# Fitting a nanobody to a DNA transformation protein

How do you grip a patch where greasy side chains sit right beside polar ones? On this DNA transformation protein from Oryzomicrobium (possibly one domain of it), the site mixes aromatic and aliphatic groups with serines and charges, spread over strands and loops. A binder has to cover the carbon without stranding a polar group away from water.

The target: MPDDDLTWLLDRLAPLGRVSARRMFGSRGLYCDGVFFAIYSDGQLYLKADDGNRDDFTRLGLTPLTFQAPSGRVQVLPYYPLPDEAADDDGALWRWCRSAIAAGLRRGRPTPGQRGRHRTATADPT

The starting nanobody: DVQLQESGGGLVQAGGSLRLSCAASGSLSFILAMGWWRQAPGKEREFVARIKFDGSIDLADSVKGRFTISIDSAENTLALQMNRLKPEDTAVYYCFADWDRKYWGQGTQVTVSS

Predicted structure:
């Protein structure tokens, strides 16, 4: 059951901090202490990446999350599959997830006031 | 291609409630945002609410505390719960979905009488 697998994953992640999952469209978003760091979809964990950690994933031959938008156009999102070494090794799992959390922190944790305006907001509907 | 179908519009007395739904054809996986805009007669289309890829929610100031946006467990249905409706909420409400560009529904009329 997908929910059972996610529950098990959340148990394994508990040492990182207050880890929670929130429902997203066809997936779940994972947060640690309010920082969005991963997507869980179809039994697979995808970790947030940016310029600071991307090379760690590509060095392993991993490719970013890619899907076809309804227009037919291929989109690439800056999220990478959890490396296989983390499947049976909690230490590896925590290291990779901490890398993703760091990427989330660099993007800017929402704070009251004037920070956090960046990157994806330019696709404004107006 | 994606199609969006709004429902739940209608006529309601001021102070009342309505629940709008938006059903999407196909998967919503990895959508950047989904939400609602509205357009009153003679006015420009204005943002109402959206839920973004990272789960965060934006609400227009005029609806904060009164409107709630959510995605139901079916994954392909967006909902807008509208409480304590006012005559100025009268508008056509459009569902949108944002991937590589914005996809729009046909709109559903909400009329709030005094």
């Amino acid at each position: 059951m997908p929910d059972d697998d996610l529950t098990w994953l959340l148990d394994r992640l508990a040492p990182l901090g207050r880890v929670s999952a929130r429902r997203m469209f066809g997936s779940r978003g994972l947060y640690c202490d309010g920082v969005f760091f991963a997507i869980y979809s179809d039994g697979q964990l995808y970790l947030k990446a940016d310029d600071g950690n991307r090379d760690d994933f590509t060095r392993l031959g991993l490719t970013p999350l890619t899907f076809q938008a309804p227009s037919g156009r291929v989109q690439v999102l800056p999220y990478y599959p959890l490396p296989d070494e983390a499947a049976d090794d909690d230490g590896a799992l925590w290291r990779w997830c901490r890398s993703a959390i760091a990427a989330g922190l660099r993007r800017g944790r929402p704070t009251p006031g004037q920070r956090g305006r960046h990157r994806t907001a330019t696709a404004d509907p107006t | 291609d994606v199609q969006l179908q709004e429902s739940g519009g209608g006529l309601v007395q001021a102070g009342g409630s309505l629940r709008l739904s938006c059903a999407a054809s196909g998967s919503l996986s990895f959508i950047l945002a989904m939400g609602w805009w509205r357009q009153a007669p003679g006015k420009e289309r204005e943002f109402v609410a959206r839920i973004k890829f990272d789960g965060s929610i934006d609400l227009a100031d005029s609806v904060k505390g009164r409107f709630t946006i959510s995605i139901d467990s079916a994954e392909n249905t967006l909902a807008l719960q509208m409480n304590r409706l006012k005559p100025e909420d009268t508008a056509v409400y459009y569902c949108f979905a944002d991937w590589d560009r914005k996809y729009w529904g046909q709109g559903t009329q909400v009329t709030v009488s005094s």

Numbering runs sequentially along each chain, not by an antibody scheme. Every structure and outcome here is computed, and nothing has been measured. Each mutant is built on the best design so far, the template, and compared with it.

At the start, the binder's CDR1 lies against target F25 and L65, CDR2 against target F36 and I39, and CDR3 against the target stretch from F67 to S71.

## D100S and R101Y

This CDR3 pair is predicted to destabilize the complex, and no reliable pose emerges. In the template, D100 rests on target A69 and hydrogen-bonds to target S71, which R101 only grazes. A shorter, neutral serine may not keep that bond, though the new tyrosine could also be responsible.

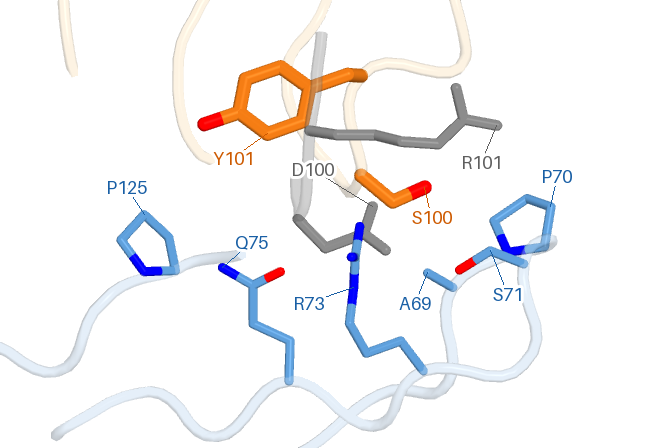
D100S and R101Y near target A69, P70 and S71, with old side chains gray, new ones orange and target residues blue. Only one of the repeated predictions is pictured each time, with dashes for its possible hydrogen bonds; the text counts only contacts that most of the models share.

## F30Y

F30Y leaves the prediction essentially level, so the template stays. The CDR1 ring still packs against target S41, L65, F67 and L77, and its new hydroxyl hydrogen-bonds to S41. That bond may only repay the cost of taking the hydroxyl out of water.

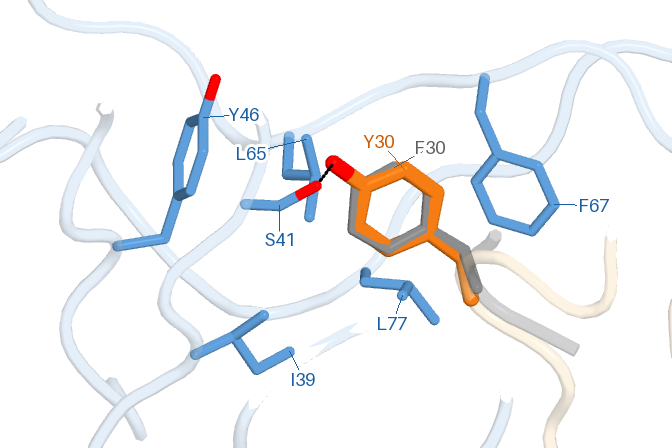
F30Y among target S41, L65, F67 and L77.

## W99S and K102S

With these two CDR3 serines, the mutant comes out behind in the prediction and cannot be placed with confidence. W99 lies against target F67 and P70, while K102 just brushes the target's tail. Losing the large ring is the likelier cause, but the mutations are not separated.

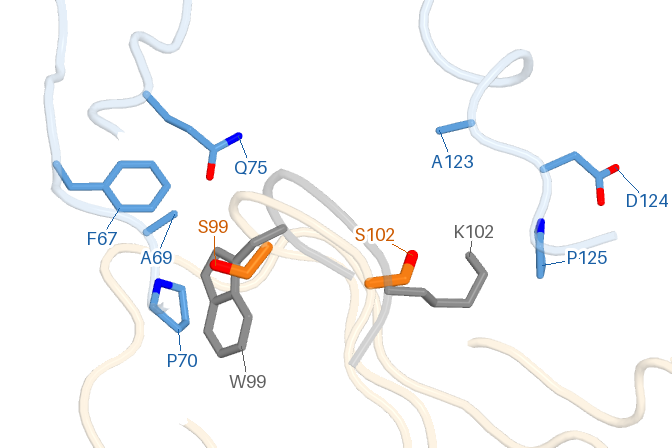
W99S and K102S laid onto the earlier pose, near target F67, P70 and D124.

## F53M

F53M is predicted to stabilize the complex and becomes the template. This CDR2 methionine keeps the phenylalanine's partners, target I39, L77 and Y79, while binder F30 loses touch with L77. The contacts show no obvious gain, but a flexible chain may fit this hydrophobic patch more comfortably than a rigid ring.

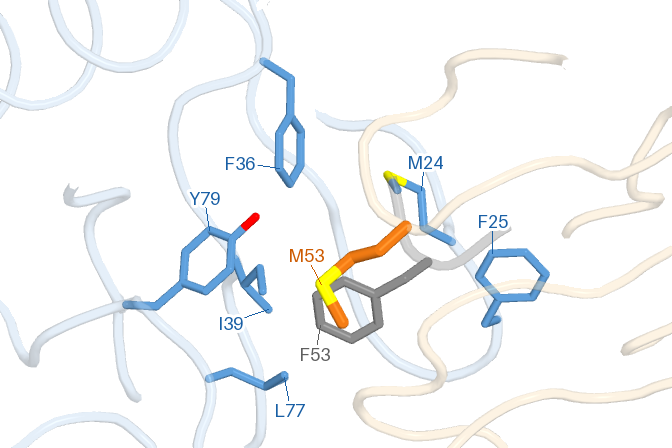
F53M beside target I39, L77 and Y79.

## D54Y and Y103F

The prediction puts this pair behind, with no dependable pose. D54 in CDR2 packs against target F36 and forms a salt bridge with target R107. Y103 in CDR3 sits against target P70 and hydrogen-bonds to the backbone of target S71. The mutations remove both the charge and the hydroxyl, and either loss could matter.

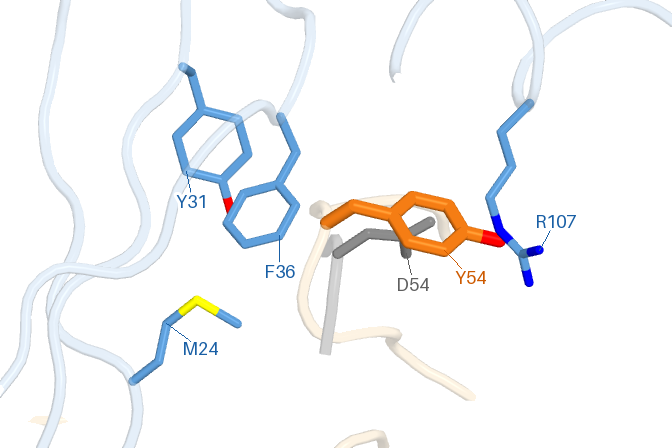
D54Y near target Y31, F36 and R107.

## D58N

D58N is predicted to destabilize the complex severely, leaving the pose uncertain. This CDR2 aspartate has no consistent contact with the target, so the contacts do not explain why a similarly sized amide fares so poorly.

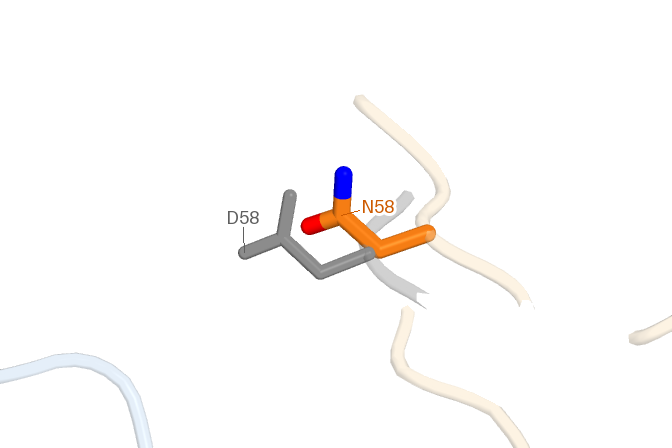
D58N, with no target residue close enough to be drawn.

## K52R and W99F

Together, these mutations fall far behind in the prediction and give no trustworthy pose. K52 in CDR2 only skims target M24, whereas W99 covers target F67 and P70. Both keep their chemical class, but arginine is bulkier than lysine and phenylalanine offers less surface than tryptophan.

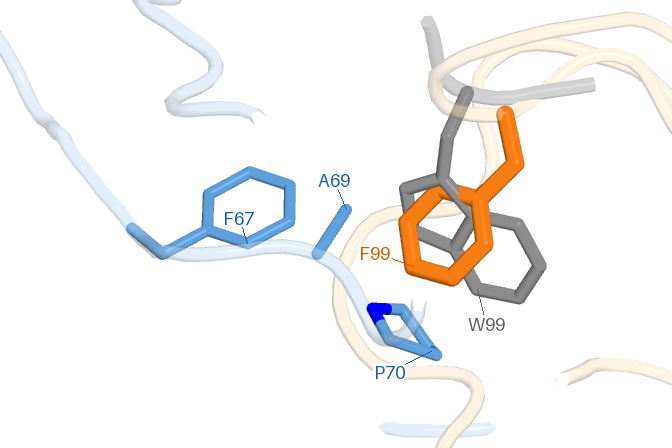
W99F beside target F67, A69 and P70.

## G55E and K102R

A large predicted destabilization follows this pair, and the binder finds no clear placement. G55 in CDR2 lies at the edge of target M24 and Y31, and K102 has no lasting contact. Glutamate could crowd that edge or strain a turn that needs glycine, though K102R may contribute.

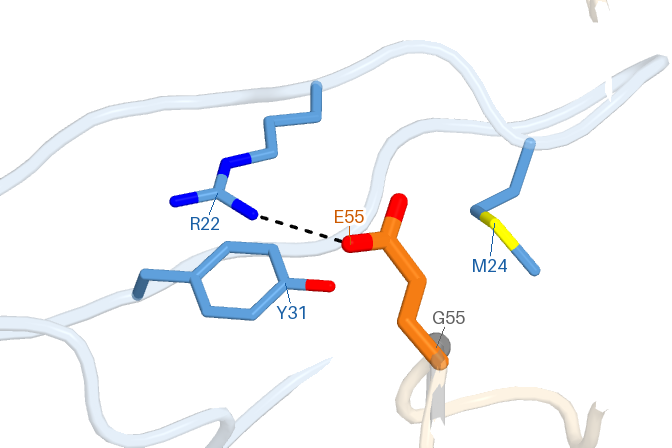
G55E near target R22, M24 and Y31.

## L28F and L32S

This CDR1 mutant comes out far behind in the prediction, without a credible pose. L28 packs against target F25, and L32 lightly touches target Q75 and L77. One mutation adds bulk and the other strips away hydrophobic surface, so either might disturb how the loop sits.

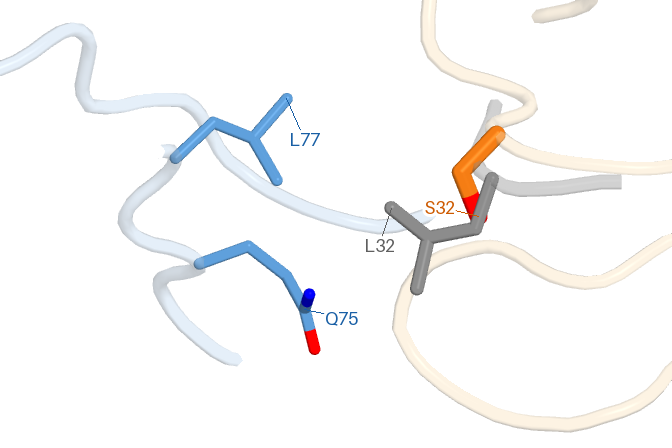
L32S laid onto the earlier pose, near target Q75 and L77.

## L32K and M53F

Adding lysine at 32 and restoring phenylalanine at 53 is predicted to destabilize the complex. The pose moves: K32 holds no steady contact, and F53 trades target L77 for target M24 while keeping I39 and Y79. Binder F30 regains L77, but binder D100 loses a backbone hydrogen bond to target Q75. The result fits the earlier preference for methionine, although the lysine may share the blame.

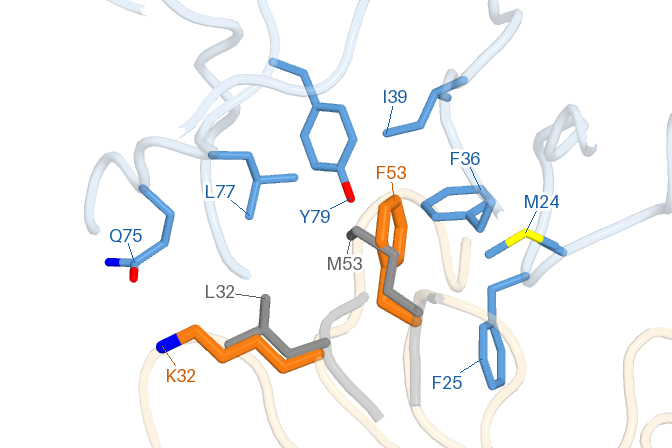
L32K and M53F near target M24, I39, Q75, L77 and Y79.

## W99F

On its own, W99F is predicted to destabilize the complex sharply, and no convincing pose remains. On this template, the smaller ring apparently cannot replace tryptophan against target F67 and P70. That could account for the K52R and W99F result without involving the arginine.

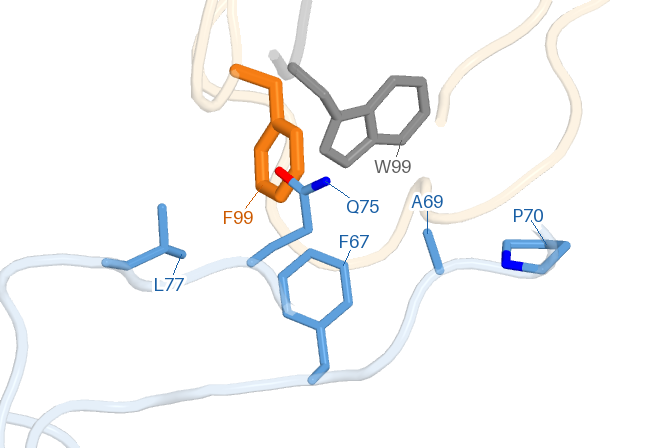
W99F near target F67, P70 and Q75.

## S29K and F30Y

This CDR1 pair comes out ahead in the prediction and is carried forward as the template. S29 offered a hydrogen bond to the backbone of target G26. In a shifted pose, K29 packs against G26, makes a backbone-to-backbone hydrogen bond with target F25, hydrogen-bonds to target S41 and forms a salt bridge with target D42.

Y30 also bonds to S41 and exchanges target I39 for L77, while binder M53 picks up target F36. Since F30Y alone was neutral on an earlier template, the lysine's reach and charge plausibly drive the gain, but S29K is never tried alone.

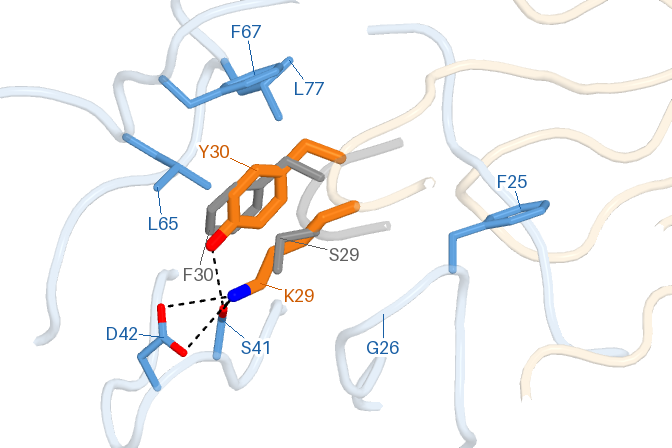
S29K and F30Y near target F25, G26, S41, D42 and F67.

## K52L and M53Y

These CDR2 mutations are predicted to destabilize the complex heavily. Leucine removes a positive charge near target R107, which ought to help, but makes only glancing contacts. Where M53 reached target M24, F36, I39 and Y79, tyrosine keeps just Y79. The pose shifts, and binder W99 and D100 lose their backbone hydrogen bonds to target Q75. A rigid, polar-tipped ring may suit this patch poorly, though K52L is not cleared.

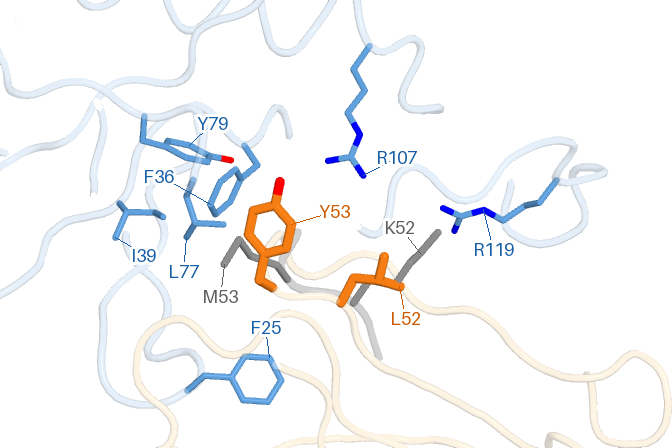
K52L and M53Y near target F36, I39, Y79 and R107.

## Y30W and I31Y

Enlarging both CDR1 residues puts the mutant far behind in the prediction, with its pose unresolved. Tryptophan gives up the hydroxyl that bonds to target S41, and tyrosine needs more room than I31 takes against target F25. Crowding is a reasonable guess at either position.

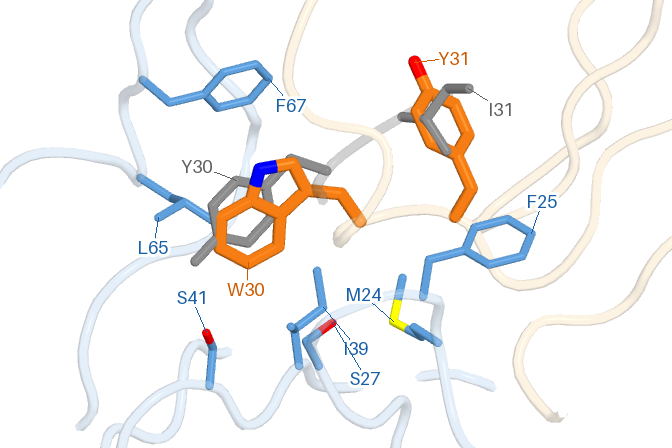
Y30W and I31Y near target F25, S41, L65 and F67.

## D54S and Y103M

Here the predicted complex is much less stable, and no pose is well supported. D54 has a backbone hydrogen bond to target Y31, packs against target F36 and pairs with target R107, a salt bridge serine cannot make. Methionine at 103 lacks both the ring that meets target P70 and the hydroxyl. Again, the two positions change together and their effects cannot be separated.

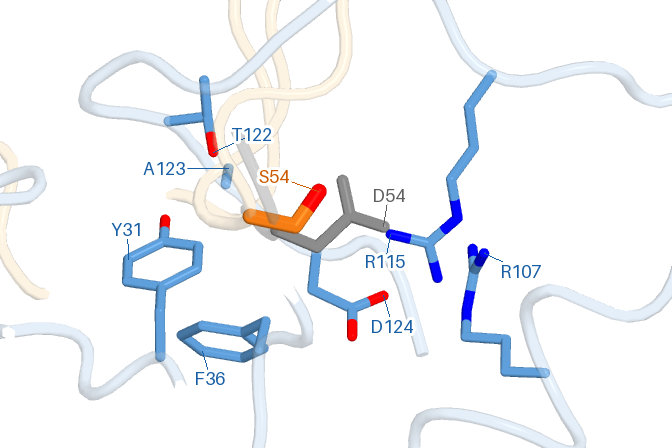
D54S laid onto the earlier pose, near target Y31, F36 and R107.

## K29L and M53F

The prediction places this mutant far behind. In an altered pose, L29 keeps the backbone bond to target F25 and touches target S27, but loses the polar links to target S41 and D42. F53 still packs against target F36, I39 and Y79, swapping M24 for L77. The lost lysine contacts look costly, although phenylalanine at 53 has fared worse before.

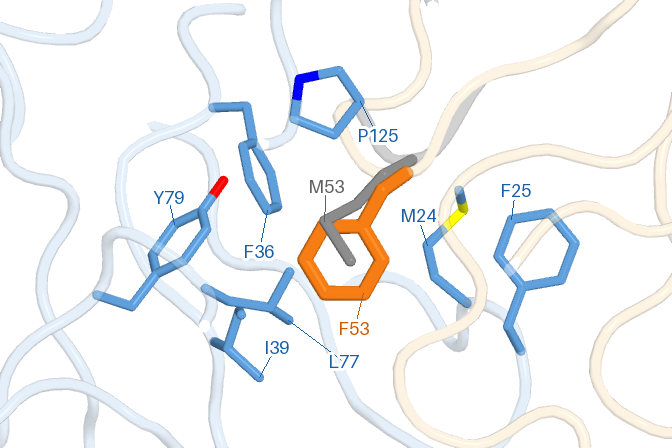
M53F among target F36, I39, L77 and Y79.

## L32V and K52I

Two β-branched substitutions bring a large predicted destabilization and no settled pose. L32 only grazes target Q75 and L77, and K52 sits near the like charge of target R107. Such contacts explain little, so the cause may lie in the shape of the binder's own loops.

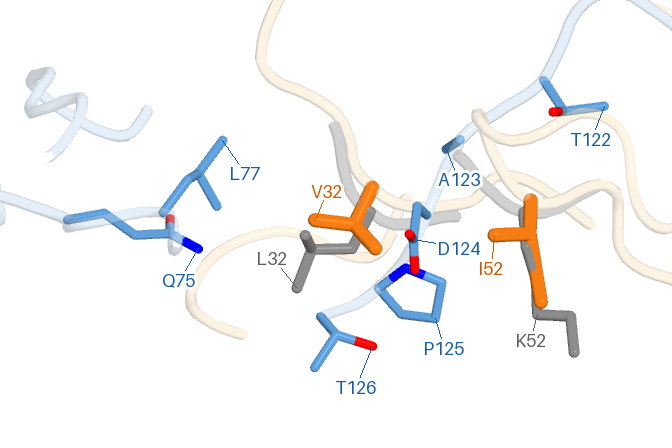
L32V and K52I laid onto the earlier pose, near target Q75, L77 and D124.

## I31V and W99F

This pair is predicted to stabilize the complex and becomes the template. V31 still packs against target F25. F99 keeps tryptophan's contacts with target F67 and P70, along with the backbone hydrogen bond to target Q75. As the pose shifts, binder framework residue S73 meets F25 and K29 loses its backbone bond there.

W99F alone fared very badly earlier, so context evidently matters. The smaller valine, the K29 and Y30 acquired since, or both may let the binder settle where phenylalanine fits.

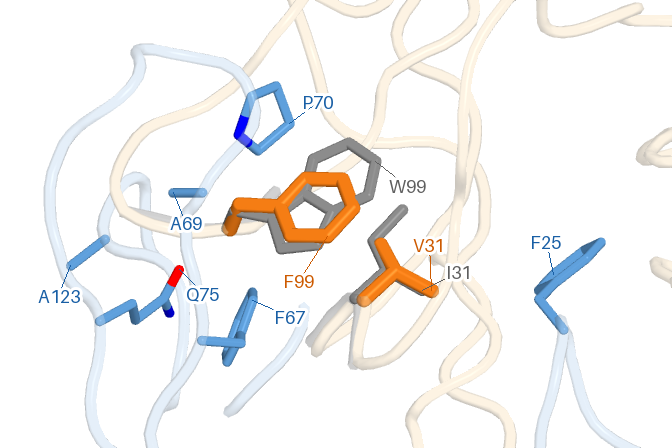
I31V and W99F near target F25, F67, P70 and Q75.

## K52R and Y103F

The predicted stability is about unchanged, and the template is kept. R52 no longer sits near target R107 and makes no steady contact. F103 packs against target P70 and S71 without tyrosine's hydrogen bond, and binder D100 loses contact with target A69. Either both mutations are tolerated, or relief from repulsion offsets the lost contacts.

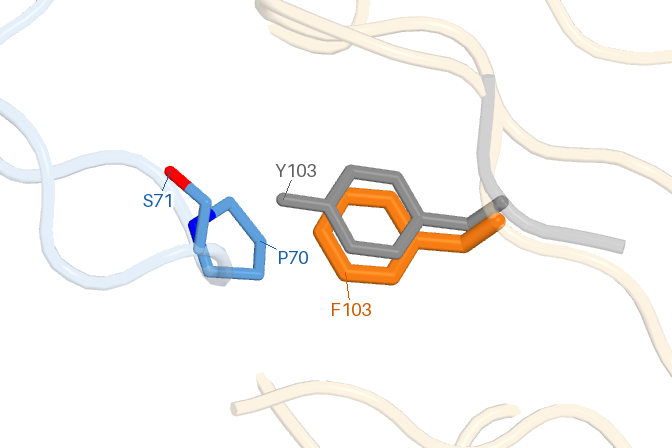
Y103F beside target P70 and S71.

## What this target wants

The best design carries S29K, F30Y, I31V, F53M and W99F. It comes out far ahead of the start in the prediction, with a confidently modelled interface.

Its sequence: DVQLQESGGGLVQAGGSLRLSCAASGSLKYVLAMGWWRQAPGKEREFVARIKMDGSIDLADSVKGRFTISIDSAENTLALQMNRLKPEDTAVYYCFADFDRKYWGQGTQVTVSS

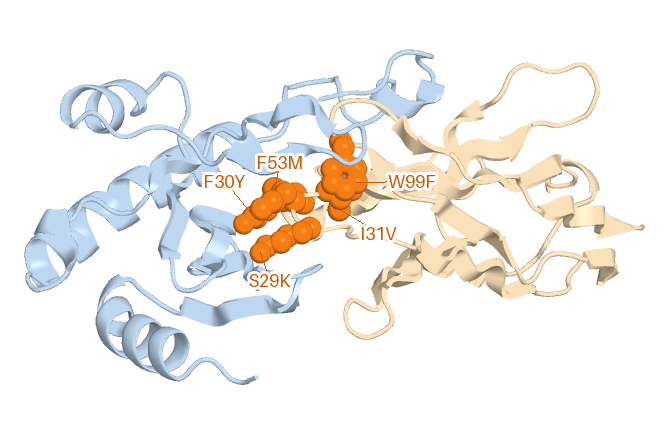
The final complex, with the target pale blue, the binder pale orange and side chains that differ from the start as orange spheres.

In CDR1, the predictions favor a lysine at 29 that reaches target S41 and D42, and a phenylalanine or tyrosine ring at 30 against target L65, F67 and L77. Modest aliphatic side chains at 28 and 31 cover target F25, together with binder M34 and I71.

In CDR2, they favor flexible, hydrophobic methionine at 53 for the patch around target F36, I39 and Y79, with aspartate kept at 54 near target R107. In CDR3, they favor aromatic rings at 99 and 103 around target P70, and aspartate at 100 for target S71. The best ring size at 99 depends on the rest of the binder, and the hydroxyl at 103 may be dispensable.

The predictions argue against extra bulk facing target F25, rings at 53, and serine at 54, 99 or 100, although most of that evidence comes from paired mutations. They also advise leaving binder L32, G55 and especially D58 alone, despite how little these residues touch the target.